# Replacing residues in a nanobody against a NUDIX hydrolase

The target was a NUDIX hydrolase from Caulobacteraceae.

Target sequence: MSLPAPSVVHQVAALCWQRRAGSVHVLLVTSRETRRWILPKGHRMPGKTDWEAAAQEAVEEAGVQGVIGEHPIGAFDTVKTGRGGRTRPVRMAVYALEVSIELADWPERQQRERRWVAVPQALALVQEPGLKVVLRRFGRDHDAPRAWGAAPRP

Starting nanobody: QVQLVESGGGVVQAGGSLRLSCAASGSTSGIVKMAWYRQAPGNVRRLVAAIFVANDATNYEDSVRGRFTISRDNAENTVSLQMNSLKPEDTAIYYCNVVYAVPGLVGLKQSWGQGTQVTVSS

Co-folded model of the target and the binder:
């Protein structure tokens, strides 16, 4: 006899970035309850693609807009602890978003801190091992891959 | 959607000048940033200069600062790059780029020109 496996929650995250003074910086936000440094993230949204949903979370949680890639730059498994200590498995897909607009006011401005940091500092601040892997790879590549819509024409 | 047409490339001696121009057409009311990139043989495409529509703030690659000037003409939806004191290392294909908002979408879109060759002879 097998027990039903817990259903996996699919989430999307935006790795918001800019080149500053010759190096790549990423934007982190604090989680609302535990105040951990994370990426803007949330659930999939009905009627939106996953990268559109990630771009929406970037506006809502971090107050930024930009060109978002349509393929994940990475993904990782984690858990979400809910009320009463219950956990759910989470699959997080991460999309790169090159920031062009920073808003002075946004929906969650009063609920979260946001911080621009170089990639080495981001690795020191975030706690999730899977997020560290994505950030390390992104820092090694330091620009969005050409496949993310930056391809030259002949 | 935004379409881009570039002009002004060519061959010039070191120390010379060229002016690139890029005209944007189509759904241009949402443009937030206009830019020039360049790609030298064997290299990735890199930002040269950008101008932001809201406040005309500019950003330049360090190697061109003081020599290149980006500007735009709002009435004609054009962005230009004045390139002075050209050096052989400025030889590249130059691409116009715009970043724009689309109503109903939170994410921004971008368009690229076809590229124009700039060749600087030593």
């Amino acid at each position: 006899m097998s027990l039903p496996a817990p259903s996996v929650v699919h989430q999307v995250a935006a790795l918001c970035w800019q080149r500053r003074a010759g190096s790549v910086h990423v934007l982190l936000v604090t989680s609302r309850e535990t105040r951990r440094w994370i990426l803007p993230k949330g659930h999939r949204m009905p009627g939106k693609t996953d990268w559109e949903a990630a771009a929406q979370e970037a506006v809502e949680e971090a107050g930024v807009q930009g060109v978002i890639g349509e393929h994940p730059i990475g993904a990782f498994d984690t858990v979400k602890t809910g009320r009463g200590g219950r956990t759910r498995p989470v699959r997080m897909a991460v999309y790169a978003l090159e920031v062009s607009i920073e808003l002075a006011d946004w929906p969650e401005r009063q609920q979260r801190e946001r911080r621009w940091v170089a990639v080495p500092q981001a690795l020191a601040l975030v706690q999730e091992p899977g997020l560290k892997v994505v950030l390390r790879r992104f820092g090694r590549d330091h620009d969005a891959p050409r496949a993310w819509g930056a391809a030259p024409r002949p | 959607q935004v379409q881009l047409v570039e002009s002004g490339g060519g061959v010039v001696q070191a120390g010379g000048s060229l002016r690139l121009s890029c005209a944007a057409s189509g759904s241009t009311s949402g443009i937030v940033k206009m830019a020039w990139y360049r790609q030298a043989p064997g290299n990735v495409r890199r930002l040269v200069a950008a101008i932001f529509v809201a406040n005309d703030a500019t950003n330049y690659e360090d190697s061109v600062r003081g020599r290149f000037t980006i500007s735009r003409d709002n009435a004609e939806n054009t962005v230009s790059l004045q390139m002075n004191s050209l050096k052989p290392e400025d030889t590249a294909i130059y691409y116009c780029n715009v970043v724009y908002a689309v109503p109903g979408l939170v994410g921004l879109k971008q368009s690229w020109g076809q590229g124009t060759q700039v060749t600087v002879s030593s």

All structures and binding outcomes here were computed rather than measured.

## Step 1: L108N

The binder's L108 (numbered sequentially), in CDR3, lay against target Q65, G66 and I101 and shared a backbone hydrogen bond with G66. Judged against the starting design, the first incumbent, the L108N variant's predicted hold was far looser.

No reliable pose emerged. Asparagine is close to leucine in size but polar, so burying it here was probably costly.

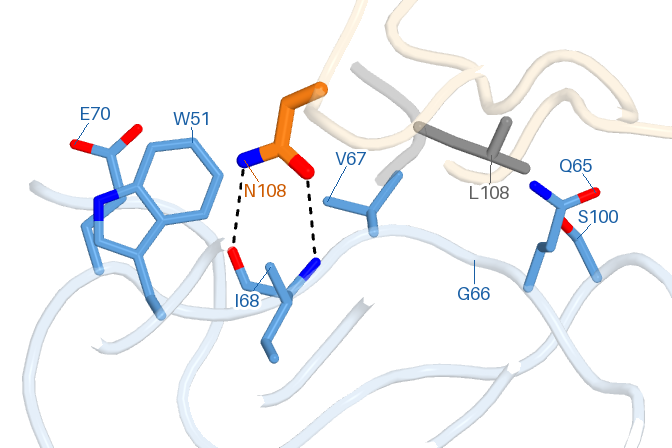
L108N beside target Q65, G66 and V67, with the old side chain gray, the new one orange and target residues blue. These views use one predicted model apiece and draw its polar contacts as dashes; a bond that most other predictions lack is treated as absent in the text.

## Step 2: K33H+F52S+L105A

Binder K33 in CDR1 and F52 in CDR2 only grazed target S100, while L105 in CDR3 brushed target E52. In predicted binding, the advantage went to the incumbent by a wide margin.

H33 settled against target S100, but S52 and A105 found no lasting partner. The pose shifted, binder V106 lost its links to target V59 and Q65, and binder K109 lost its salt bridge to target E70. Even lightly touching residues may have helped position the loops.

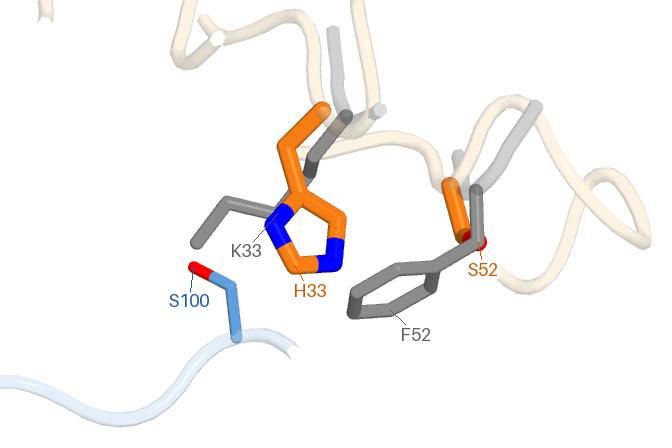
K33H and F52S near target S100.

## Step 3: K33S+F52L+L105E

The same three binder residues, at the fringes of target S100 and E52, received different replacements. Against the incumbent, this combination was expected to lose heavily on binding.

The variant could not be placed with confidence. E105 might have been repelled by target E52, but no single replacement could be blamed.

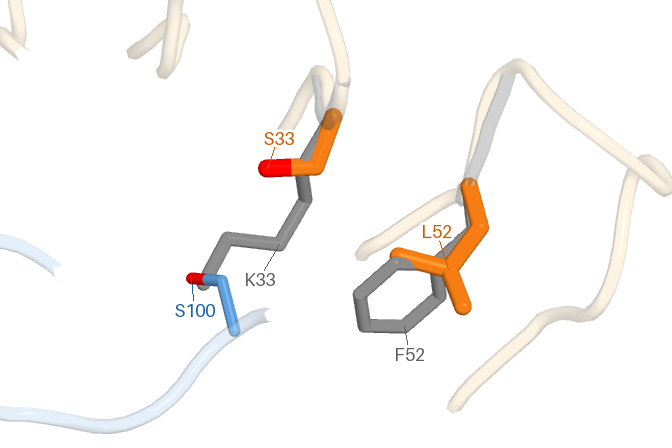
K33S and F52L near target S100, overlaid on the earlier design's pose.

## Step 4: V32A

Binder V32, in CDR1, rested on target I101. With V32A, the modelled association improved, and the variant became the incumbent.

A32 still met target I101, but the pose shifted. Binder K33 gained a salt bridge to target E98, and binder N59 a hydrogen bond to the backbone of target R19, while binder K109 lost its bridge to target E70. The smaller side chain plausibly let CDR1 and CDR2 settle more favorably.

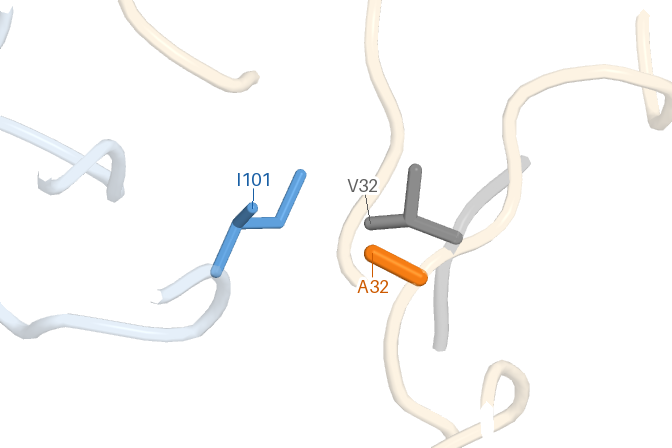
V32A next to target I101.

## Step 5: L108V

In the new incumbent, L108 retained its contacts with target Q65, G66 and I101. The computed interface for L108V was far worse than the incumbent's.

V108 touched target Q65, G66 and V67, but lost I101 and the backbone bond to G66. Valine, shorter and branched nearer the backbone, probably could not fill the same space. New contacts from binder framework residues R46 and L47 to target R146 and W148 did not compensate.

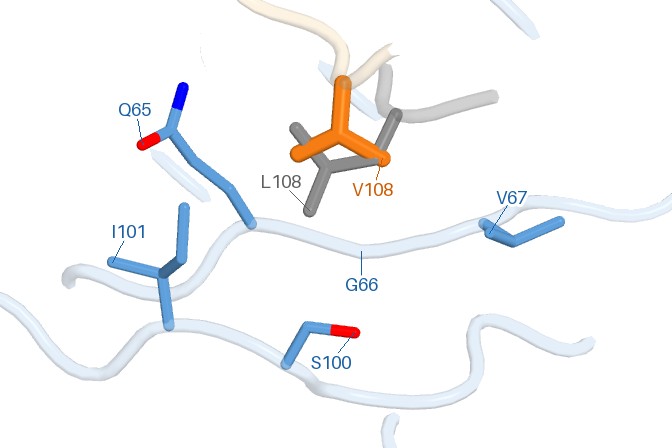
L108V among target Q65, G66, V67 and I101.

## Step 6: L105I+V106R+G107R

In CDR3, V106 leaned on target A55 and Q56 and made a backbone hydrogen bond to target Q65. Its neighbors touched lightly, L105 at target Q65 and G107 at target A55 and G66. The prediction was a large regression from the incumbent.

No dependable pose was found. Two adjacent, bulky, charged arginines may have been hard to accommodate against the target helix.

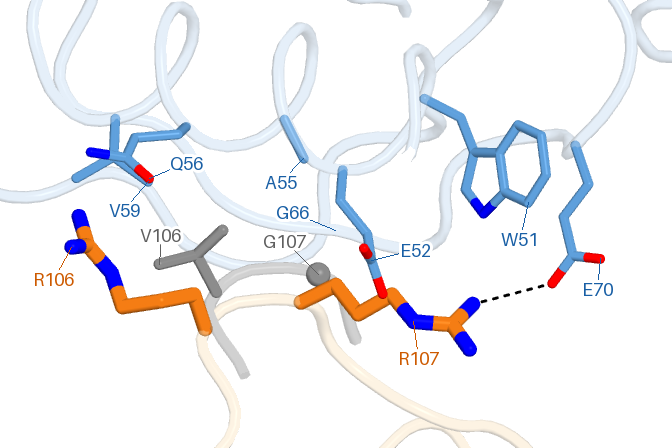
V106R and G107R near target W51, E52, A55 and Q56.

## Step 7: L105H+L108N+Q110F

Binder L105 skimmed target Q65, L108 sat against target Q65, G66 and I101, and Q110, also in CDR3, covered target V67. Compared with the incumbent, this variant's modelled grip was much weaker.

Its position on the target was uncertain. L108N had already been damaging alone and could explain the loss, so little was learned about the other two replacements.

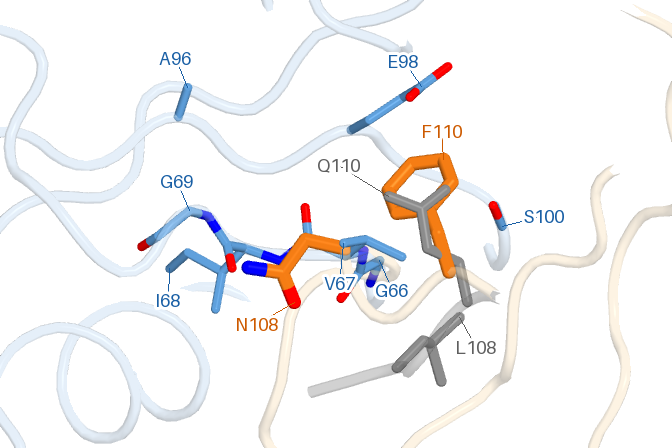
L108N and Q110F near target G66, V67 and I68, overlaid on the earlier design's pose.

## Step 8: F52R+L108I+K109Y

Binder F52 by now pressed on target S100, L108 spanned target Q65, G66 and I101, and K109 in CDR3 just reached target V67. On predicted binding, the advantage lay with the incumbent.

The nanobody adopted a different pose, with I108 against target P107 and no consistent contact for R52 or Y109. The replacements apparently undid the original fit, and the alternative offered less.

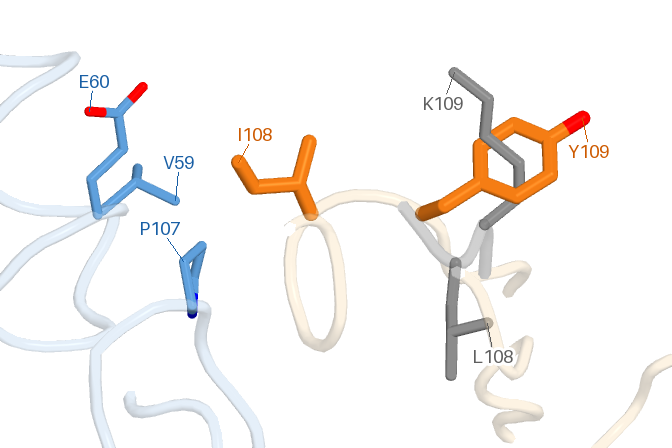
L108I and K109Y with target V59, E60 and P107, the old binder overlaid on the new pose.

## Step 9: A32N+F52L+L108N

Binder A32 and L108 both touched target I101, with F52 on the adjacent target S100. Against the incumbent, these replacements were predicted to lose badly.

There was no trustworthy pose to inspect. Two polar amides beside the target's nonpolar I101 seemed a poor match, although L108N alone might have sufficed.

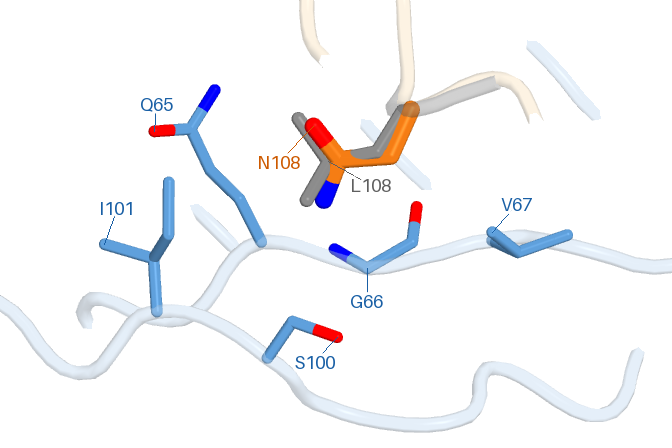
L108N near target Q65, G66 and I101, overlaid on the earlier design's pose.

## Step 10: K33Q

Binder K33 had formed a salt bridge with target E98 since V32A. With K33Q, the computed association deteriorated sharply from the incumbent's.

The variant had no well-defined placement. Glutamine can form hydrogen bonds but lacks lysine's positive charge, suggesting that the charge pair mattered in this pose.

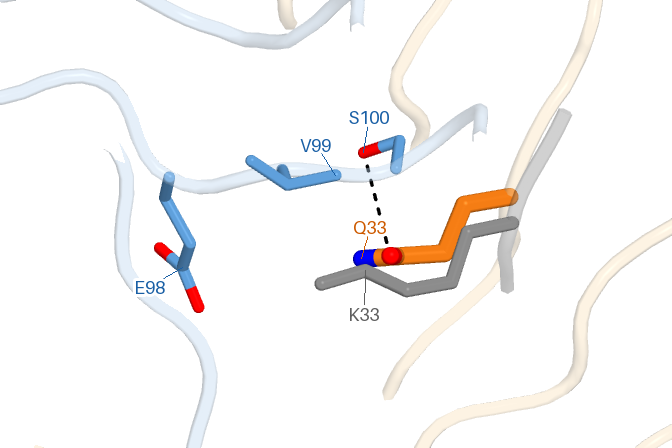
K33Q near target E98, V99 and S100.

## Step 11: L108I

This step exchanged binder L108, seated on target Q65, G66 and I101, for its isomer. The interface with L108I was predicted to be far worse than the incumbent's.

No convincing pose remained. Isoleucine matches leucine in size and is similarly hydrophobic, so the site probably depended on shape, including where the side chain branches.

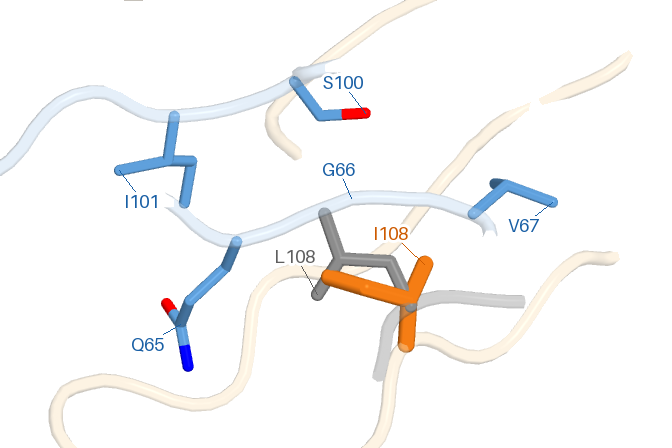
L108I among target Q65, G66, V67 and I101.

## Step 12: V99E+L108F+K109Q

Binder V99, in CDR3, lay on target V67, which binder K109 only brushed, while L108 held its place by target G66 and I101. The modelled result was a steep regression from the incumbent.

The new contacts could not be established. A charge beside the target's nonpolar V67, or an oversized ring at binder position 108, could each have disrupted the fit.

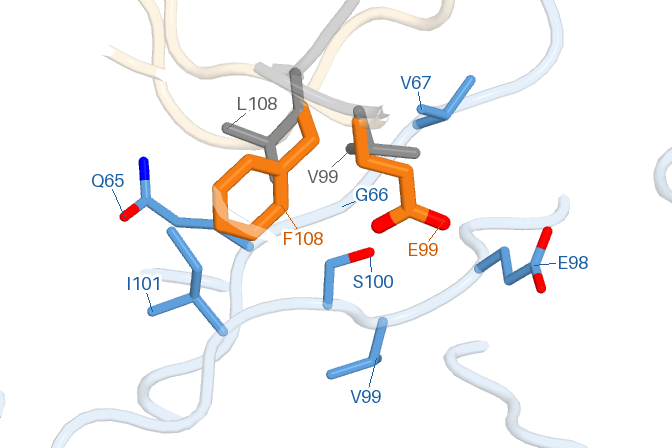
L108F and V99E near target G66, V67 and I101, overlaid on the earlier design's pose.

## Step 13: F52L+G107R+L108K

Binder F52 contacted target S100, G107 faintly touched target A55 and G66, and L108 nestled against target Q65, G66 and I101. Judged against the incumbent, the variant's expected hold was much looser.

Its pose was unresolved. A charged lysine in leucine's place was a likely cause, though R107 may have contributed.

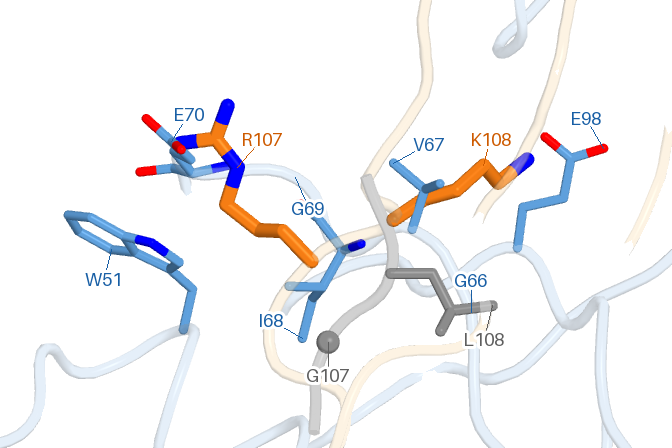
L108K and G107R near target W51, G66, V67 and I68, overlaid on the earlier design's pose.

## Step 14: F52L+V99A+G107Y

Binder F52 rested on target S100 and binder V99 on target V67, while G107 scarcely met target A55 and G66. In predicted binding, the advantage went to the variant, which became the incumbent.

Y107 lay against target W51 and I68, L52 kept target S100, and A99 only grazed target V67 and S100. Binder L108 added target V67, framework W112 reached target P152, and N59 traded its hydrogen bond with target R19 for packing against it. An aromatic ring covering hydrophobic surface was a plausible source of the gain, but none of the three replacements was tried alone.

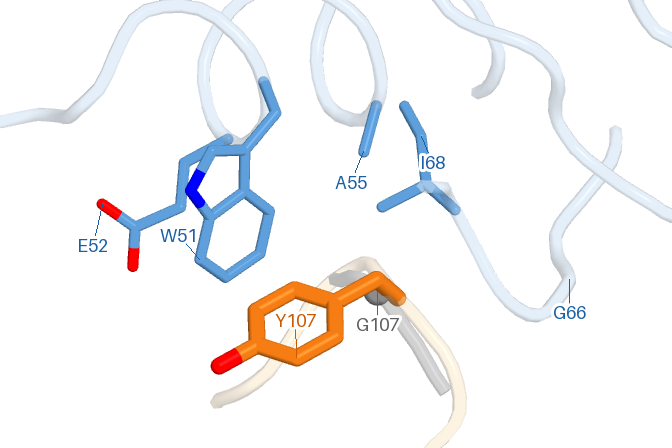
G107Y near target W51, A55 and I68.

## Step 15: N59T

Binder N59, in CDR2, leaned on target R19. Against the incumbent, N59T was predicted roughly to tie on binding, and it was not kept.

T59 preserved that contact and hydrogen-bonded to the backbone of target R19. The pose shifted, bringing binder R46 against target R146. The contacts did not explain why these additions brought no clear gain.

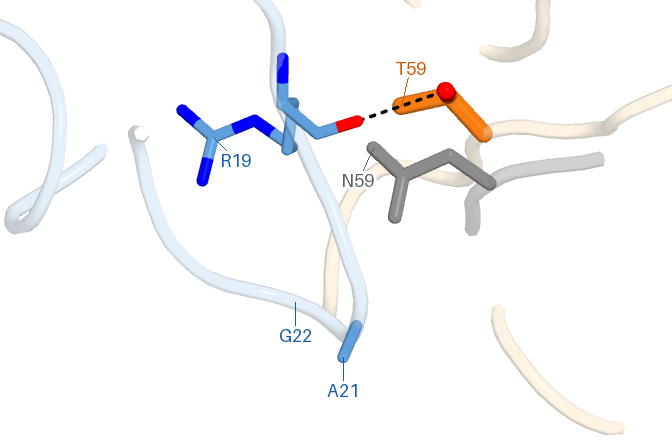
N59T near target R19, A21 and G22.

## The resulting design

The best design carried V32A+F52L+V99A+G107Y. It had a confidently modelled interface and was predicted to bind far better than the starting nanobody.

Final sequence: QVQLVESGGGVVQAGGSLRLSCAASGSTSGIAKMAWYRQAPGNVRRLVAAILVANDATNYEDSVRGRFTISRDNAENTVSLQMNSLKPEDTAIYYCNVAYAVPGLVYLKQSWGQGTQVTVSS

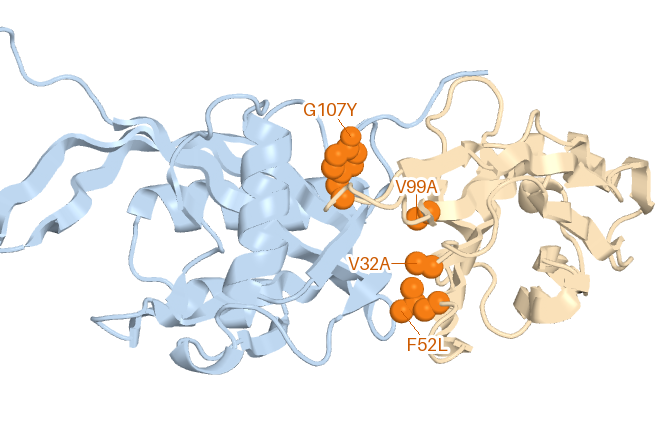
The whole final complex, with the target pale blue, the binder pale orange and the replaced side chains as orange spheres.

## What this target wanted from a binder

The predictions favored leucine at binder position 108, fitted against target Q65, G66, V67 and I101 with a backbone hydrogen bond to G66. In CDR1, they favored a small alanine at 32 against target I101 and a positive lysine at 33 opposite target E98. Aromatic Y107 over target W51 and I68 was favored together with L52 and A99.

Binder V106 on target A55 and Q56, Q110 on target V67, and framework R46 and W112 on the target's proline-rich tail also lined the interface, though none was tested alone. Binder position 59 accepted asparagine or threonine beside target R19.

The predictions argued against replacing L108, even with valine or isoleucine, and against neutralizing K33. Combinations that put new charges into CDR3 also fared poorly, although those charges were never isolated.